# A minibinder against a bacterial GIY-YIG domain-containing protein

Here is our target, a bacterial GIY-YIG domain-containing protein: MFYYTYILRSKKDGKWYTGYTHNLRSRFKAHHRSTSNFYAHCVSKKLWSHNKGLVEATKHRLPFDLIYYEACLNQQDATHREKYLKTYKGKLFLKNRLRSYFTG

And here is our starting binder, 63 residues long: MKKENYAVDFNGKGNDFISMIFEKESDIPRNIDYAEDFLRLWERYPGLSAKQILDILERRYSQ

This is the structural model for those sequences.
């Protein structure tokens, strides 16, 4: 089973959101339909309890783009990466990794 | 797939992951397929290096 740490960027405020999931494909389908469709999809499919933290933390900052993710085989590694990427050093790593994306 | 659109970080245990960048949301389904195929080969064939796996995937996902 695959585990994912992911980064969203708010188009409203330009700031990032760091998340974790084992269902990035399902998360992507919601995000790809649009960020407003993501909330509608979560509510209509009773995914609210599973995604409640994401929806509550992000509902006022819509819309979001998925800009980065890490995929791995171990759940603890993914949650460790989520915590790390929220730190100052983790954000510095992301800024350097994503430099061409934002400058190009 | 462009080389700068992904990176692999392997130390043999614990913190092994493949990371992906993409310029457009339309690339995400294929990008996820690539990442998952990498991890399947990594898990199934422990004798292959990351570079060998990437060579296999580049042929499979041809540019």
């Amino acid at each position: 089973m695959f585990y994912y740490t992911y980064i969203l960027r708010s188009k409203k405020d330009g700031k990032w959101y760091t998340g974790y999931t084992h269902n990035l494909r399902s998360r992507f389908k919601a995000h790809h339909r649009s960020t407003s469709n993501f909330y509608a999809h979560c509510v209509s499919k009773k995914l609210w309890s599973h995604n409640k933290g994401l929806v509550e933390a992000t509902k006022h900052r819509l819309p979001f783009d998925l800009i980065y993710y890490e995929a791995c085989l171990n759940q603890q590694d993914a949650t460790h990466r989520e915590k790390y990427l929220k730190t100052y050093k983790g954000k510095l790593f992301l800024k350097n990794r994503l430099r061409s994306y934002f400058t190009g | 797939m462009k080389k700068e659109n992904y990176a692999v970080d392997f130390n043999g245990k614990g913190n092994d992951f493949i990371s992906m960048i993409f310029e457009k949301e339309s690339d995400i389904p294929r990008n996820i397929d690539y990442a998952e195929d990498f991890l399947r080969l990594w898990e199934r064939y422990p004798g292959l290096s990351a570079k060998q796996i990437l060579d296999i995937l580049e042929r499979r996902y041809s540019q």

Every structure and binding effect we discuss is computed rather than measured.

The site centres on the target strand running from L66 to C72. The binder lays its second strand alongside, with I18 and M20 making backbone hydrogen bonds to target A71 and Y69. The binder's first helix also covers target Y69, and reaches target F2, Y4, L24, R25 and L73.

## The strands and their surroundings

We begin with Y6I and D16P together. Y6, in the binder's first strand, grazes target R97, while D16, in the second, grazes target A71, C72 and D77. If we introduce both, we see much tighter predicted binding, so we carry both forward.

The new side chains make little contact, but binder N5 gains a backbone hydrogen bond to target R97, and binder N11 and K13 gain a hydrogen bond and a salt bridge, respectively, with target D77. Removing a negative charge near that aspartate may help, though we cannot credit either substitution alone.

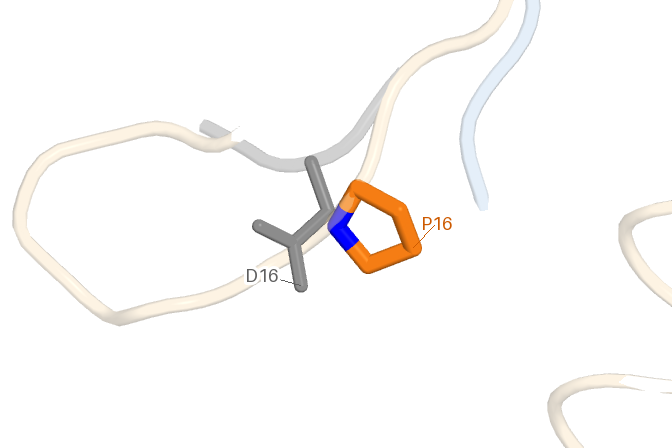
D16P, old side chain in gray and new in orange, with no target residue (blue in other close-ups) near enough to draw. Each close-up shows one of several predicted models, with close polar atoms joined by dashes; the description keeps to bonds found in a majority of the models.

Next comes E36Q. In the helix, E36 rests against target F2 and Y4, hydrogen-bonds to that tyrosine and forms a salt bridge with target R25. With E36Q, the binder likely ranks alongside the best design so far, so we retain glutamate. Glutamine loses the salt bridge but preserves the F2 contact and the hydrogen bond, suggesting the charge is dispensable.

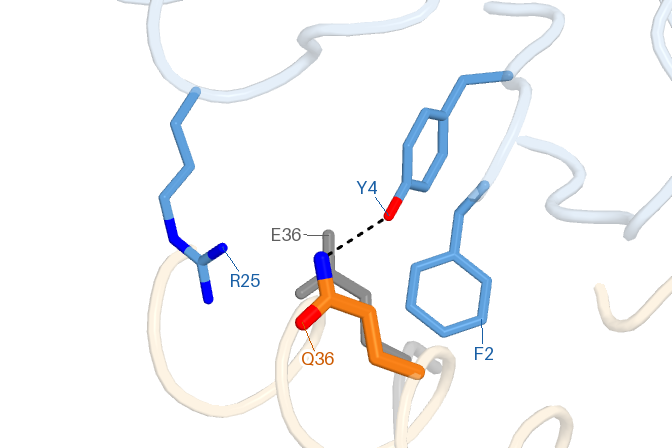
E36Q beside target F2, Y4 and R25.

Now we pair I21M with W42M. Strand residue I21 touches target R97, L98 and Y101, and helix residue W42 brushes target L73. The prediction is no gain, no loss, and we take neither. M21 still reaches target R97 and L98, while M42 has no lasting contact, so these positions appear to allow some latitude.

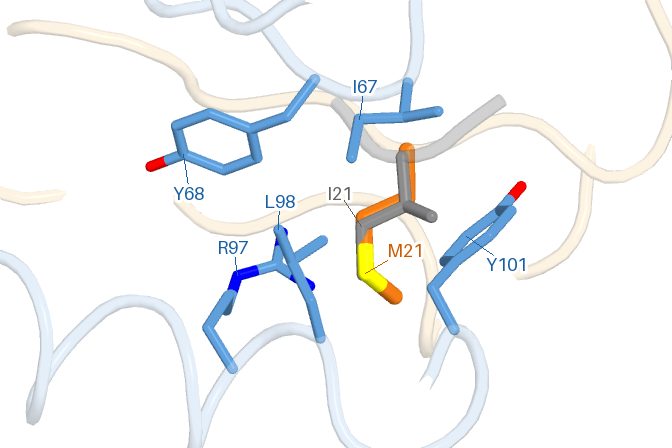
I21M among target I67, Y68, R97, L98 and Y101.

E25F changes a binder loop residue lying near target D65, another negative charge. With this substitution, the binder is expected to bind more tightly, and it becomes the best design so far. The phenylalanine finds no steady partner, so the benefit probably comes from relieving repulsion.

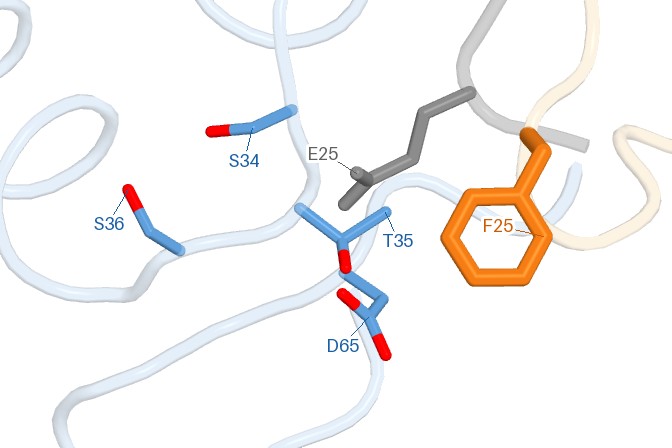
E25F near target S34, T35, S36 and D65.

## The paired strand

Consider I18V. Besides its backbone hydrogen bond, binder I18 presses against target A71. The valine variant is a weaker predicted hit than the best design so far. The backbone bond survives but the packing disappears, suggesting that valine, one carbon smaller, falls short.

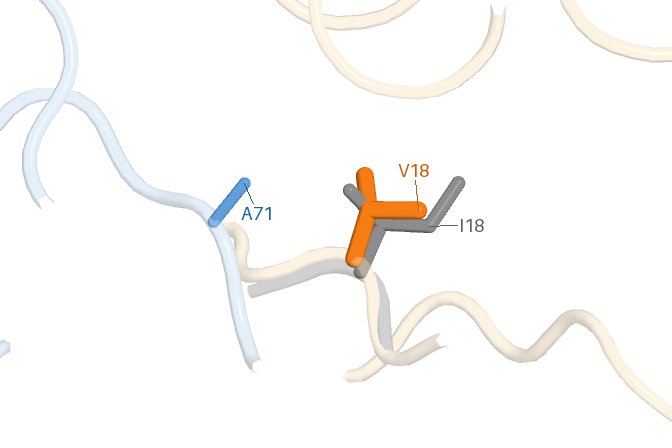
I18V beside target A71.

Next door we have S19F. Binder S19 lies against target Y68 and hydrogen-bonds to target R97. If we introduce phenylalanine, we see much looser modelled binding. The ring touches target Y68, E70 and R97, but binder positions 4, 5 and 19 all lose their hydrogen bonds to that arginine. Bulk here probably disturbs the polar network.

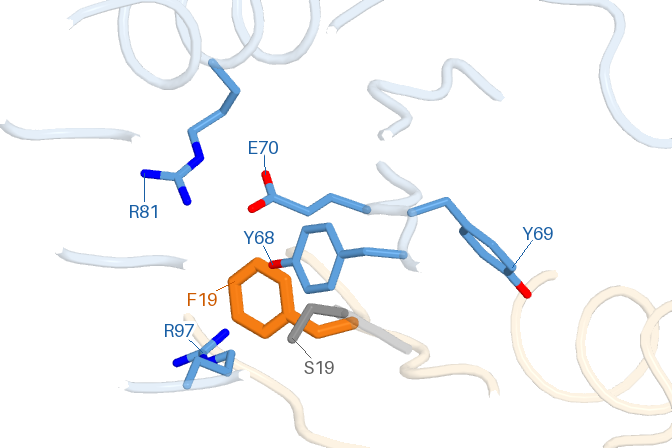
S19F among target Y68, E70, R81 and R97.

S19V replaces the same serine, beside target Y68 and R97. This binder likely ranks level with the best design so far, and serine stays. Valine keeps the Y68 contact. Hydrogen bonds to target R97 are lost again, but binder D9 gains a salt bridge with it. That compensation, or valine's modest size, may explain the tolerance.

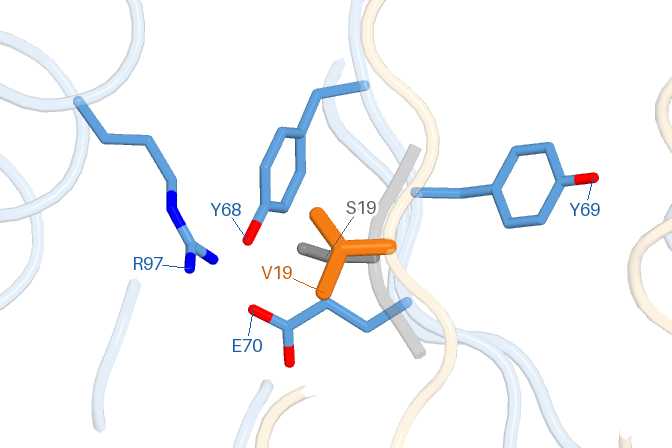
S19V beside target Y68, Y69, E70 and R97.

## The helix face

R40P changes a helix residue that leans on target F2. This variant is one to drop, predicted to bind far worse. No reliable bound structure emerges, so we have no new contacts to read. Proline lacks the backbone hydrogen that a helix relies on, and plausibly distorts this one.

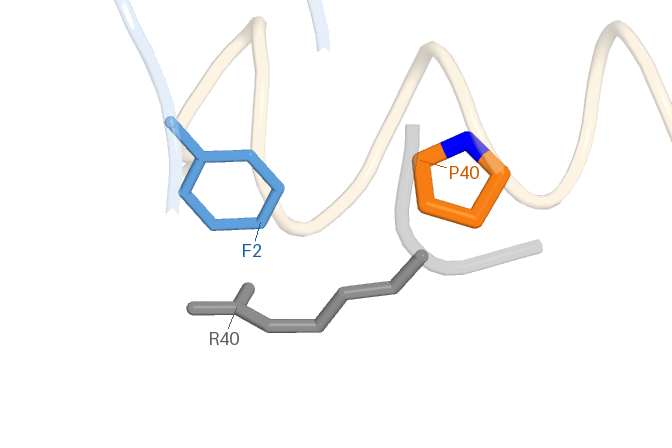
R40P laid onto the earlier design's pose, beside target F2.

What about I32F? Binder I32 nestles among target L24, R25 and Y69. With phenylalanine, the binder is expected to bind far less tightly. Its placement is uncertain too, but we can infer that a rigid ring fits poorly in the space isoleucine occupies.

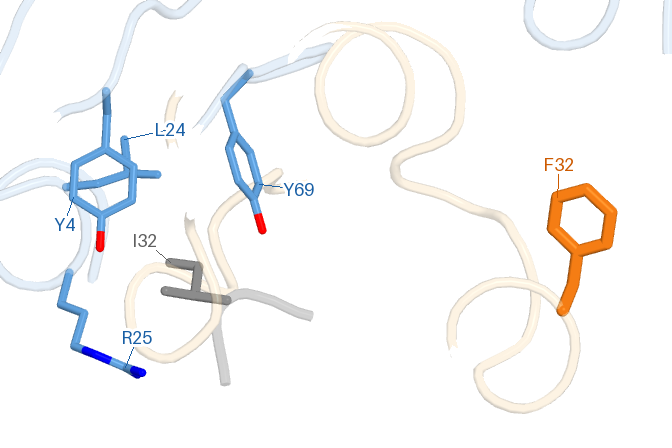
I32F laid onto the earlier design's pose, among target Y4, L24, R25 and Y69.

This round combines E36L and R40M. Both original residues touch target F2, and E36 also bonds with target Y4 and R25. The result is a far weaker predicted hit than the best design so far, with no dependable binding geometry. Leucine cannot make the hydrogen bond that glutamine preserved, but losing binder R40 could matter as much.

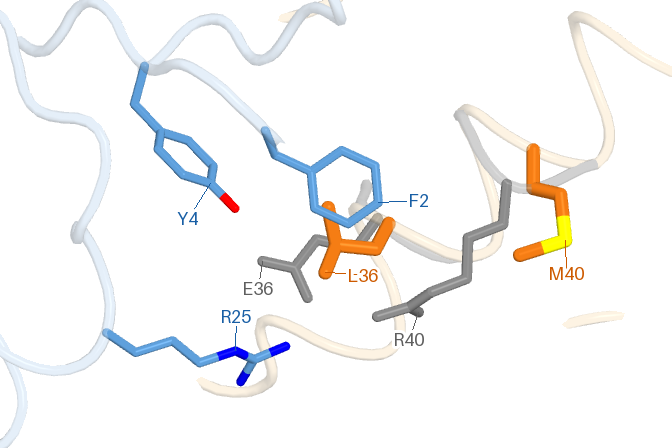
E36L and R40M laid onto the earlier design's pose, near target F2, Y4 and R25.

## The strand and nearby loops

F22I sits just past the binder's second strand, where F22 contacts target L66, I67 and Y69 and pairs with the I67 backbone. If we introduce isoleucine, we see tighter computed binding, and we carry it forward. The partners are unchanged, so the contacts do not explain the gain.

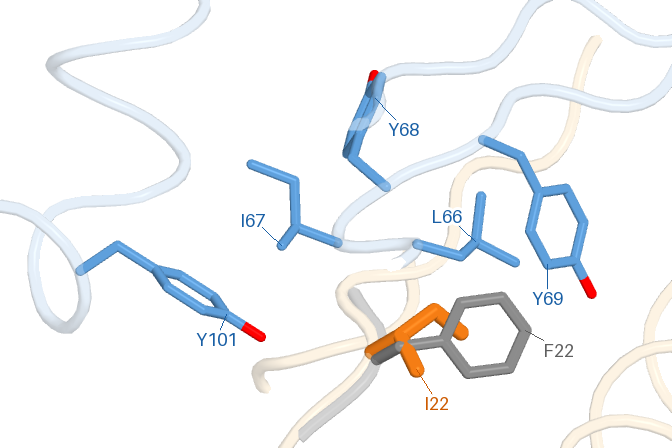
F22I beside target L66, I67, Y68, Y69 and Y101.

Now take E4D with S19R. Loop residue E4 makes a backbone hydrogen bond to target R97, and S19 touches target Y68. With both substitutions, the binder likely ranks below the best design so far.

D4 only skims target R97. R19 reaches target Y68, E70 and F93, forming a salt bridge with the glutamate, but also approaches the positive target R81. Repulsion, bulk or the lost hydrogen bond could each be responsible.

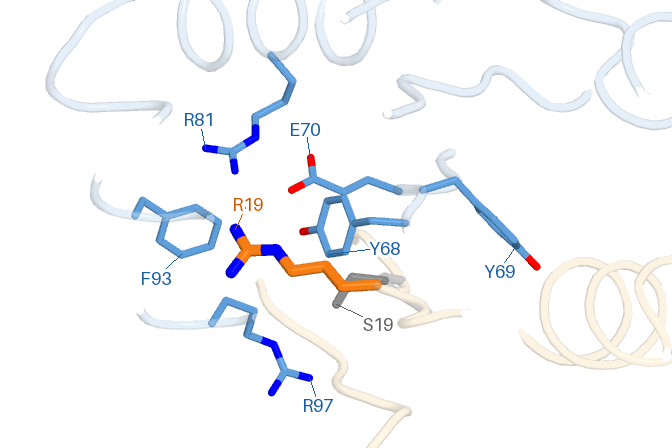
S19R among target Y68, E70, R81, F93 and R97.

I18Q returns us to the isoleucine against target A71. We drop this variant, as its predicted binding is far worse. Glutamine holds neither the packing nor the backbone bond, and binder F17 loses contact with target E70. A polar side chain seems to unseat this stretch of strand.

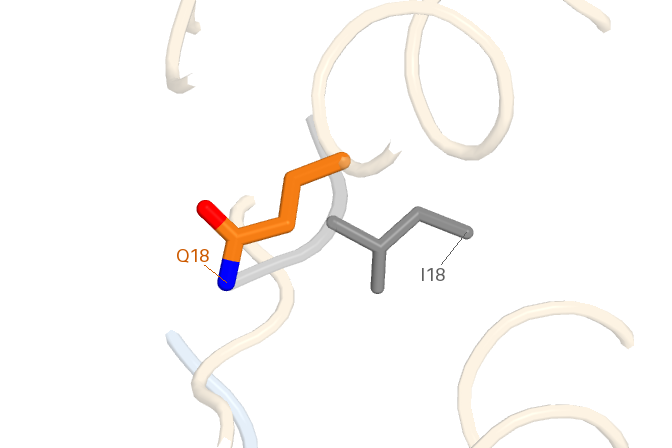
I18Q, with the old binder laid onto the new pose and no target residue near enough to draw.

N5D alters a loop residue with a backbone hydrogen bond to target R97. The binder is expected to bind about as tightly, so asparagine stays. Aspartate makes the same bond, which presumably depends little on the side chain.

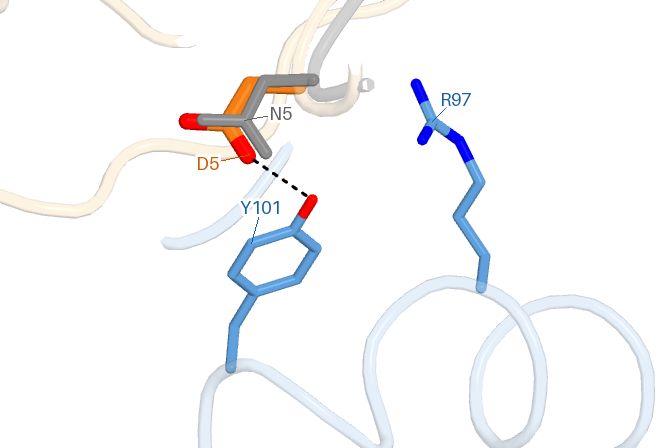
N5D near target R97 and Y101.

## Around target Y69 and A71

I32P replaces the helix isoleucine that meets target L24, R25 and Y69. This binder is a much weaker predicted hit than the best design so far. Of those partners, proline retains only R25. It probably fills the space poorly and may also strain the helix.

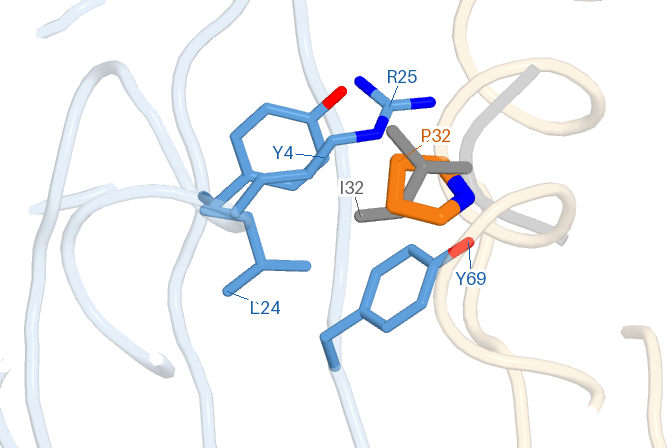
I32P among target Y4, L24, R25 and Y69.

With I18W, we again change the side chain resting on target A71. If we introduce tryptophan, we see far looser predicted binding. The backbone bond holds, but the ring lies against target Y69 instead, and binder N31 loses its contacts with that tyrosine. Taken with valine and glutamine, this suggests that both size and hydrophobicity matter here.

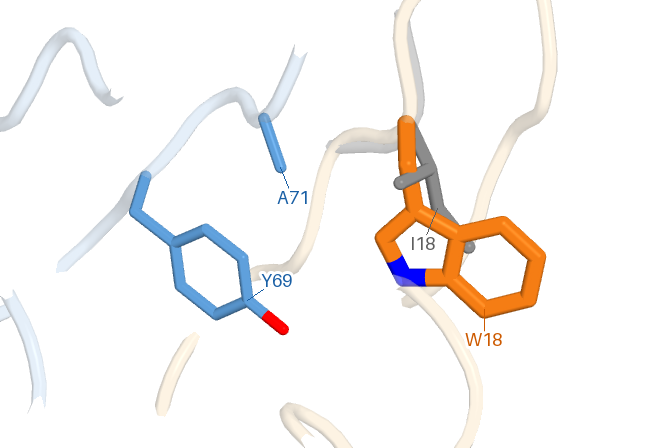
I18W beside target Y69 and A71.

## The whole interface

The best design overall carries Y6I, D16P, F22I and E25F: MKKENIAVDFNGKGNPFISMIIEKFSDIPRNIDYAEDFLRLWERYPGLSAKQILDILERRYSQ

It is predicted to bind far better than the start, with a confidently modelled interface.

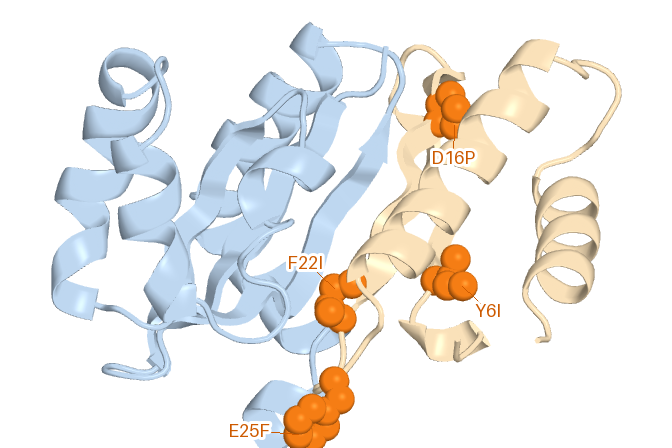
The final complex, target in pale blue and binder in pale orange, with side chains that differ from the start as orange spheres.

So what does this target want? The predictions favor a binder whose positions 18, 20 and 22 pair with the backbones of target A71, Y69 and I67. They prefer isoleucine at 18 over the smaller, larger and polar alternatives tried, a small side chain at 19, and isoleucine over phenylalanine at 22.

On the binder's helix, they favor isoleucine at 32, with N31 against target Y69 and L39 against target F2 and L73. Glutamate or glutamine at 36 can hydrogen-bond to target Y4, and arginine remains the supported choice at 40. Avoid proline at 32 or 40, phenylalanine at 19 or 32, and making 36 and 40 hydrophobic together.

Around the rim, the predictions favor keeping acidic side chains away from target D65 and, less certainly, D77. A substitution can improve predicted binding without adding any contact of its own.